Student: How can a binder cover a site made mostly of oily, helical surface while also satisfying the charges and backbone groups scattered around it? The target is a four helix bundle protein from the Bacteroidota/Chlorobiota group.

Target sequence: MDFREARELFEELSRTRQQELLADLIESAVRYARIRANWYLADPEGRREMEELRTRAHNALIDNFNILARNMRKEGEDIGWWQRLGQNRQRIGDFACYIHCILGLKAG

Starting minibinder, 94 residues: SQEEKDEKGFRKFFYRVLVPGFKLQYIALLIKLQKLGFSKEEIEKEMKPVNKKILKVLKAFEDGKISMEELMKKMFELNKESDKIEEKFLKKKS

Co-folded model of the target and the binder:
Amino acid sequence: MDFREARELFEELSRTRQQELLADLIESAVRYARIRANWYLADPEGRREMEELRTRAHNALIDNFNILARNMRKEGEDIGWWQRLGQNRQRIGDFACYIHCILGLKAG
Amino acid sequence: SQEEKDEKGFRKFFYRVLVPGFKLQYIALLIKLQKLGFSKEEIEKEMKPVNKKILKVLKAFEDGKISMEELMKKMFELNKESDKIEEKFLKKKS
Repeated sequence: MDFREARELFEELSRTRQQELLADLIESAVRYARIRANWYLADPEGRREMEELRTRAHNALIDNFNILARNMRKEGEDIGWWQRLGQNRQRIGDFACYIHCILGLKAG
Repeated sequence: SQEEKDEKGFRKFFYRVLVPGFKLQYIALLIKLQKLGFSKEEIEKEMKPVNKKILKVLKAFEDGKISMEELMKKMFELNKESDKIEEKFLKKKS
């Protein structure tokens, strides 16, 4: 998919740590959103088969979200809003789905 | 209020994610069309009006002028406009 090539070019042009973290977050958000959509469409057996994959994708998304927020704090940004919102795994998953939807990324 | 502060922080954060996300999406489009033989300049000329609208809508969300729902609706239509422009390029190739 062209997204991987675009990410590599974007990182070469930027070379900032923050831009790498943003790309990581977006990639994990898209991946999680696609897995979550498949989860909602699956029957109970399909959901059990995908459970580990979904959990790992969700955890990776949360990690990237937290890493970016901490980097923002290092840059002097107020992240108090994060202390309230970032504790809710479902809400972070919702944000990933919003990112995927808003960017208009097509199913492969 | 704390709720207002949290909303402002969320919108700033989300905007900071969405603008690079849009740029990555656009770079992917540039790579795709350049592989088909179109110049960067040709592609940018056709895409500039819709890209400008997209950036304005993302900024309006950050500024609190539109809701998340309005952002999603506006972006859905703008992404369709972008797709139509891409389709025009693809038809020229065939």

Tutor: Burying nonpolar surface generally pays if the shapes match, while polar groups taken out of water need partners. All structures and outcomes here are computed predictions, not measurements.

Student: The first step changes the binder's first helix: L24->I + I27->V + A28->F. L24 touches target F3, R7, F10 and I26, I27 touches target A6, L9 and F10, and A28 grazes target A6. Does the variant bind more tightly?

Tutor: No, less tightly in the prediction, so the starting design stays. I24 and V27 keep only target F10, and F28 finds no steady partner. Branching near the backbone may reduce reach, but no single change can be blamed.

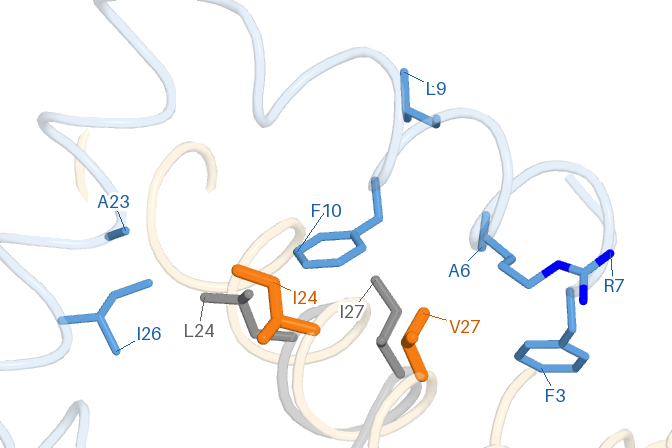
L24->I + I27->V near target F3, A6 and F10, with old side chains gray, new ones orange and target residues blue. Here and below, any dashes link polar atoms that lie close in one sampled model; some don't hold up in repeat predictions, and the text doesn't count them.

Student: Can F10->L + Q25->I + K35->R be regarded as beneficial? Binder F10 touches target F95. Q25 touches target L103 and L105, hydrogen bonding to the former's backbone, and K35 forms a salt bridge with target E5.

Tutor: Yes, it is predicted to be beneficial, and all three carry forward. L10 reaches target W81 as well as F95. I25 keeps both leucine contacts without the hydrogen bond, and R35 loses the salt bridge. Better nonpolar fit may outweigh those losses.

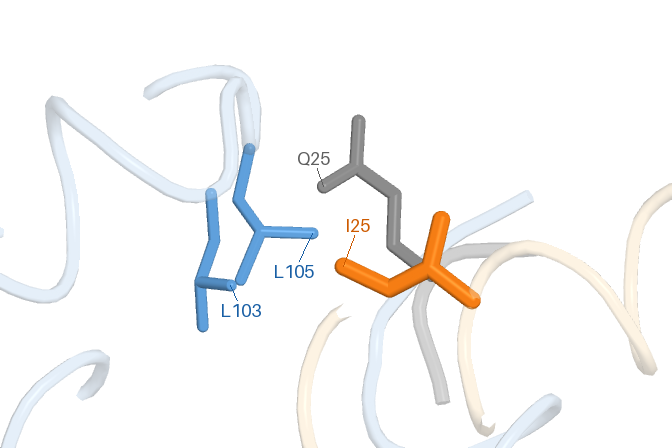
Q25->I beside target L103 and L105.

Student: Would L10->F + L18->F + M75->Q hurt the grip? L10 lies against target W81 and F95, L18 against target I99, I102 and L103, and M75, in the third helix, against target I102.

Tutor: Yes, predicted binding weakens greatly, and the changes are dropped. The variant cannot be placed reliably, so contacts offer no explanation. Crowding and added polarity are both possible causes.

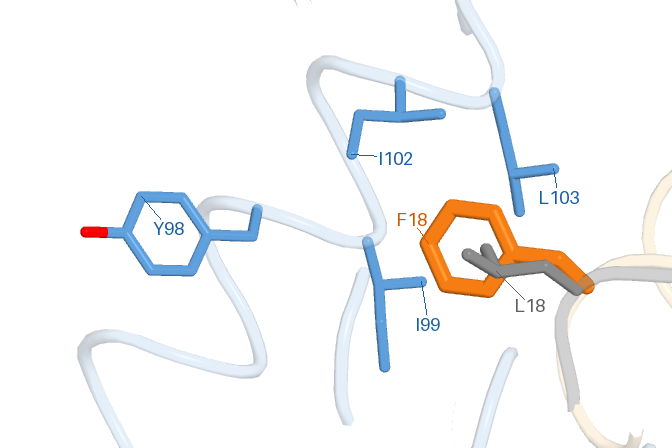
L18->F among target I99, I102 and L103.

Student: Binder G9, in the first helix, only brushes target W81. Does G9->L reduce the hold?

Tutor: No, the modelled hold is about the same, and glycine stays. Leucine does settle against target W81, but binder D6 loses packing with target R84, perhaps offsetting the gain.

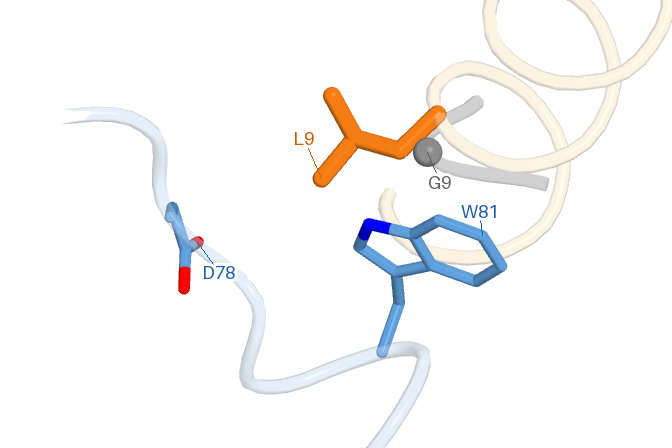
G9->L near target D78 and W81.

Student: Further along that helix, F22 scarcely reaches target L103. Is binding enhanced by F22->K?

Tutor: Yes, predicted binding is enhanced, making this the best design so far. K22 rests against target L103 and hydrogen bonds to its backbone. Lysine probably suits this spot because its carbon chain can pack while its amine donates to a carbonyl.

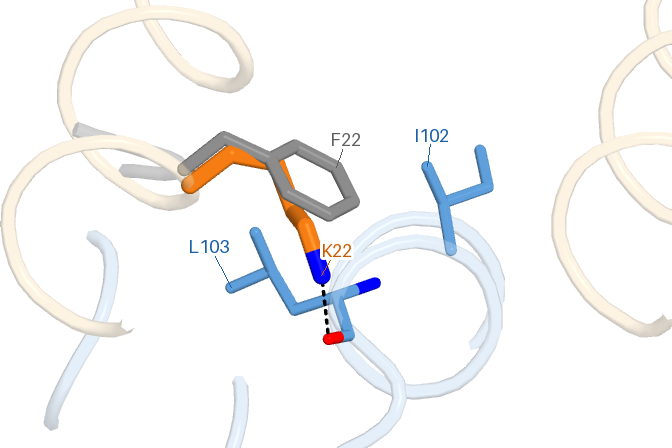
F22->K beside target I102 and L103.

Student: First-helix F13 nestles among target L25, F65, L68 and W81. What follows from F13->H?

Tutor: Decline, and a large one in predicted binding, so F13 stays. No dependable bound arrangement emerges. Histidine is smaller and more polar, and likely a poor match for this hydrophobic pocket.

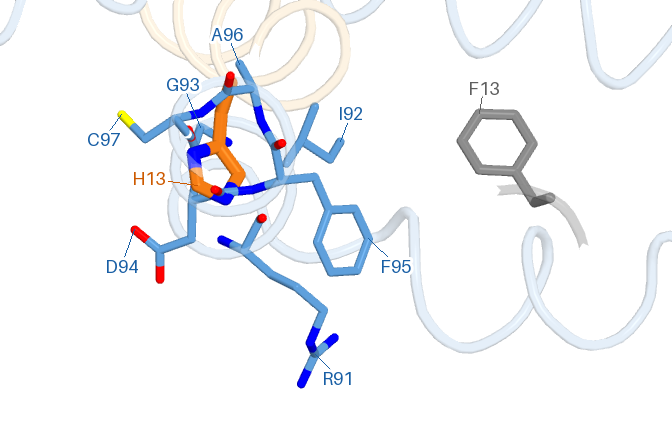
F13->H laid onto the earlier design's pose, with target residues R91 through C97.

Student: Binder L18 contacts target I99, I102 and L103. Does L18->I bind more tightly than the best design so far?

Tutor: No, it is predicted to bind less tightly, and leucine stays. Isoleucine keeps the same partners, so the contacts don't explain the loss. Its different branching may fit less comfortably.

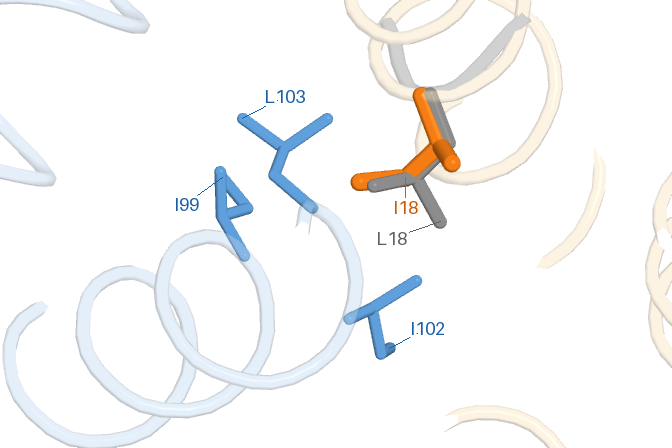
L18->I among target I99, I102 and L103.

Student: Against that same patch, is L18->V beneficial?

Tutor: No, it is computed to be detrimental, and is dropped. Valine keeps target I99 and I102 but loses L103, probably because it is too short.

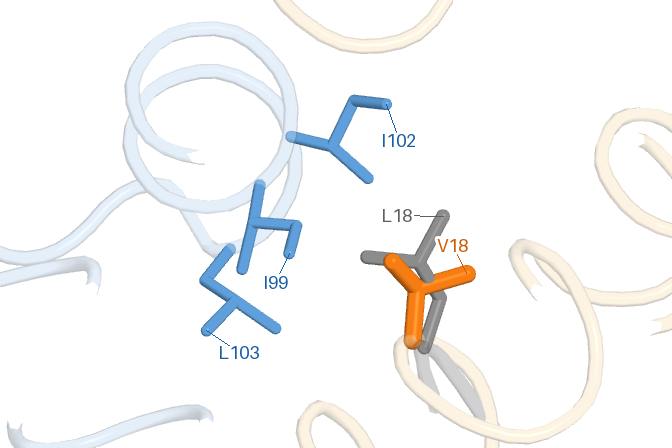
L18->V among target I99, I102 and L103.

Student: Binder L10 touches target W81 and F95. Would L10->F alone hurt the grip?

Tutor: Yes, it is expected to weaken binding, so L10 remains. Phenylalanine touches both residues too, so the partners alone don't explain it. Leucine may fit better between the rings, and this reversal suggests it contributed to the earlier combined gain.

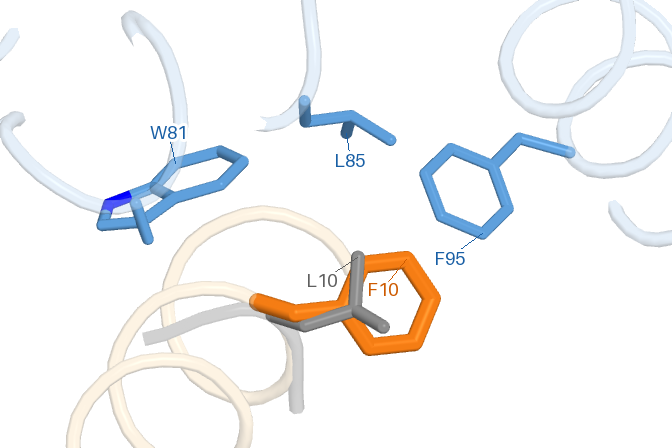
L10->F near target W81, L85 and F95.

Student: P20, within the first helix, makes only glancing contact with target L22. Does P20->H reduce the hold?

Tutor: No, the predicted hold becomes firmer, and H20 carries forward. It lies against target Q19 and L22 and hydrogen bonds to the Q19 backbone. Binder R16 also gains target Q18, and V17 gains target I99. The added contacts probably help, and removing proline may relax the helix.

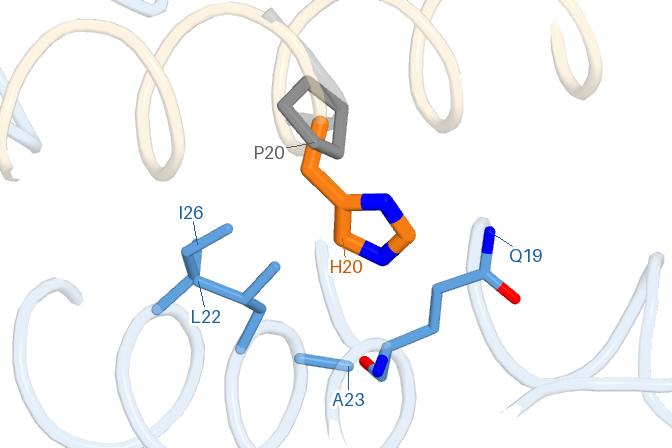
P20->H beside target Q19 and L22.

Student: In the third helix, M68 leans on target Y98. Is binding enhanced by M68->I?

Tutor: No, predicted binding is essentially unaltered, and methionine stays. Isoleucine also meets target Y98, while contacts elsewhere come and go. Either nonpolar side chain seems adequate.

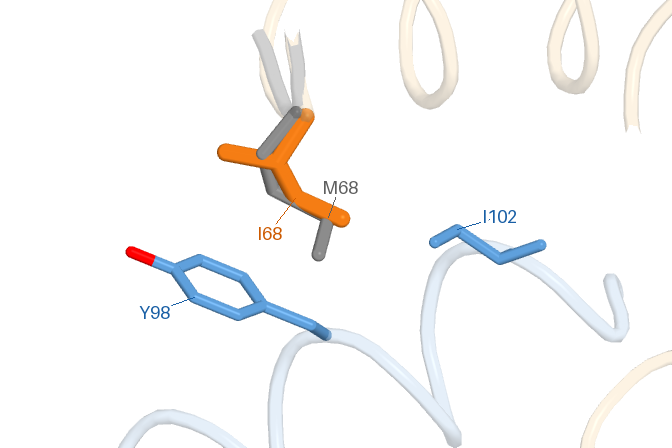
M68->I near target Y98 and I102.

Student: On the same helix, N79 hydrogen bonds to the backbone of target I102 and touches target G104. What is the effect of N79->S?

Tutor: None, essentially, on predicted binding, and N79 is kept. The shorter serine loses the bond and only skims both residues, suggesting that this bond contributes little overall.

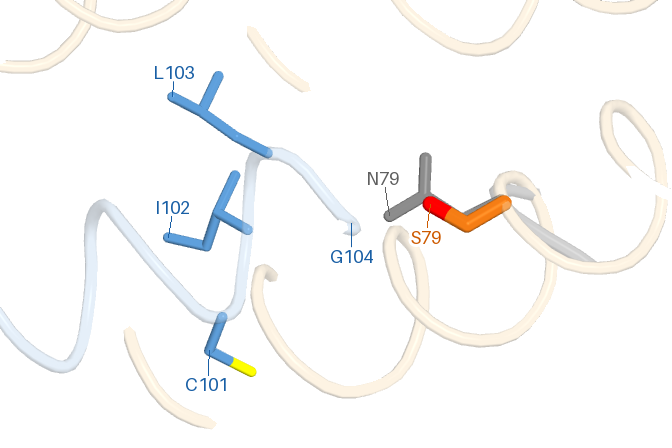
N79->S near target I102 and G104.

Student: First-helix R35 hardly contacts target L9. Does R35->E bind more tightly?

Tutor: No, about as tightly in the prediction, so R35 stays. Glutamate has no steady target contact, and binder D83 loses its salt bridge with target K106. Position 35 is probably too peripheral for its charge to matter much.

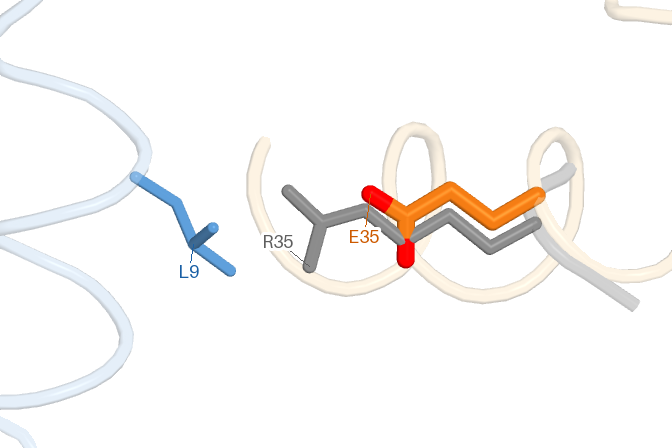
R35->E near target L9.

Student: Is the step V17->I + A28->I + L71->W beneficial? V17 touches target L22, I26 and I99, A28 touches target M1, A6 and F10, and third-helix L71 touches target I102.

Tutor: No, it is predicted to be detrimental, and none carries forward. I17 trades target L22 for L25, I28 trades target F10 for L9, and W71 keeps target I102. Binder F13 loses target L25, and F14 loses target Y98. The added bulk may displace those rings, though the changes' effects cannot be separated.

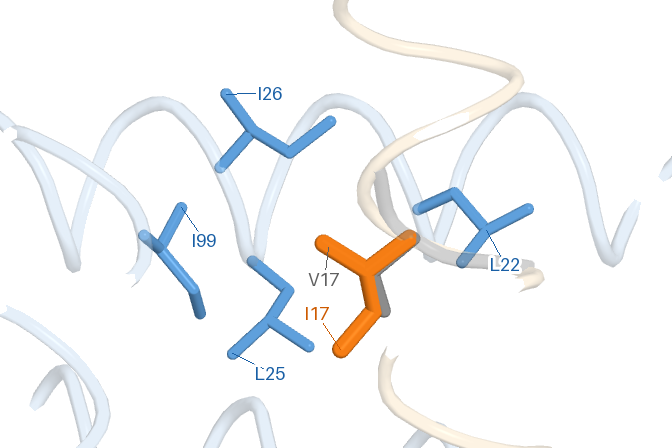
V17->I among target L22, L25, I26 and I99.

Student: Would G9->M hurt the grip, given glycine's faint contact with target W81?

Tutor: No, binding is expected to hold steady, and G9 remains. Like leucine, methionine gains packing with target W81 while D6 loses packing with target R84. Other contacts slip too, so gains and losses may cancel.

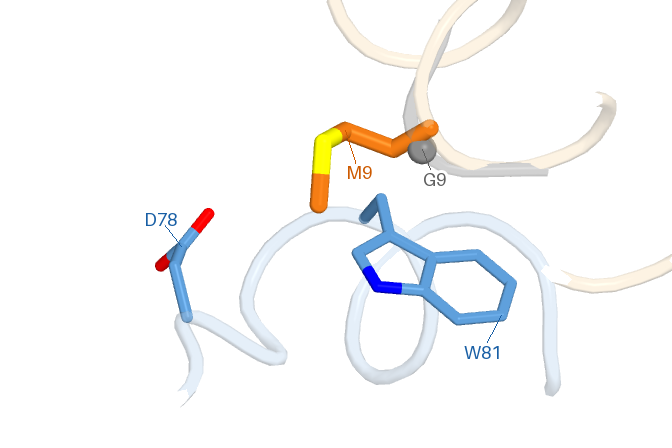
G9->M near target D78 and W81.

Student: Does L18->N reduce the hold, where leucine meets target I99, I102 and L103?

Tutor: Yes, the predicted hold is greatly reduced, so leucine stays. Asparagine keeps only target I102. Its amide likely gives up water without finding polar partners among these oily side chains.

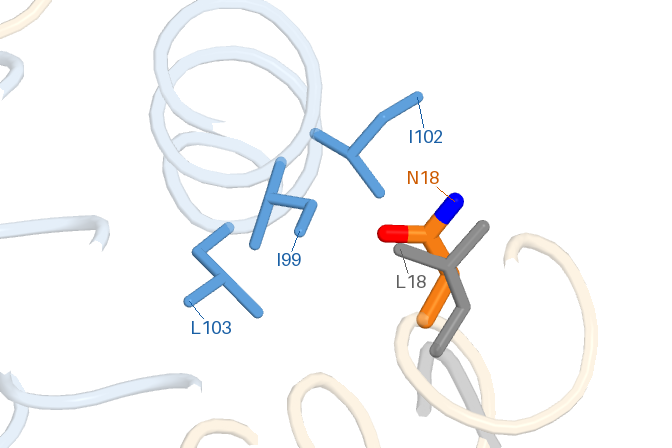
L18->N among target I99, I102 and L103.

Student: Which design is best overall?

Tutor: The one carrying F10->L + P20->H + F22->K + Q25->I + K35->R, which is predicted to bind far better than the start.

Final sequence: SQEEKDEKGLRKFFYRVLVHGKKLIYIALLIKLQRLGFSKEEIEKEMKPVNKKILKVLKAFEDGKISMEELMKKMFELNKESDKIEEKFLKKKS

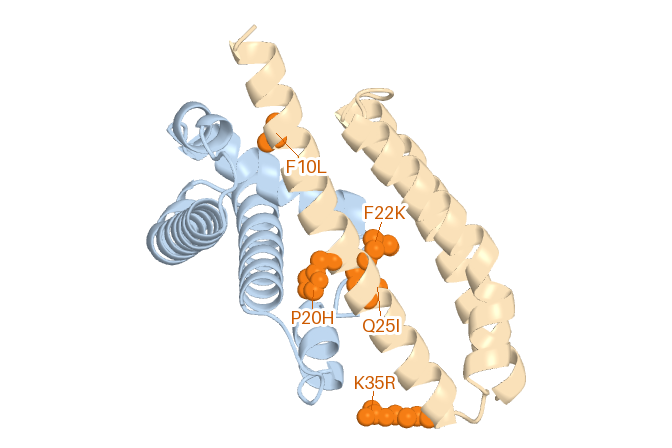
The whole final complex, with the target pale blue, the binder pale orange and side chains that differ from the start as orange spheres.

Student: What does this target want from a binder?

Tutor: The predictions favor a closely fitted hydrophobic face on the first helix. That means leucine at 10 against target W81 and F95, phenylalanine at 13 in the pocket around target F65 and L68, and leucine at 18 against target I99, I102 and L103. Binder F14, V17 and the nonpolar residues from 24 to 31 extend that face, while the third helix covers target Y98 and I102.

They also favor side chains that both pack and hydrogen bond to the target's backbone: histidine at 20 with target Q19, and lysine at 22 with target L103. Positions 9, 35, 68 and 79 tolerate the single changes tried.

The predictions argue against polar replacements at 13 or 18, isoleucine or valine at 18, and phenylalanine at 10. Bulk at 28 is also suspect, though it appears only alongside other changes.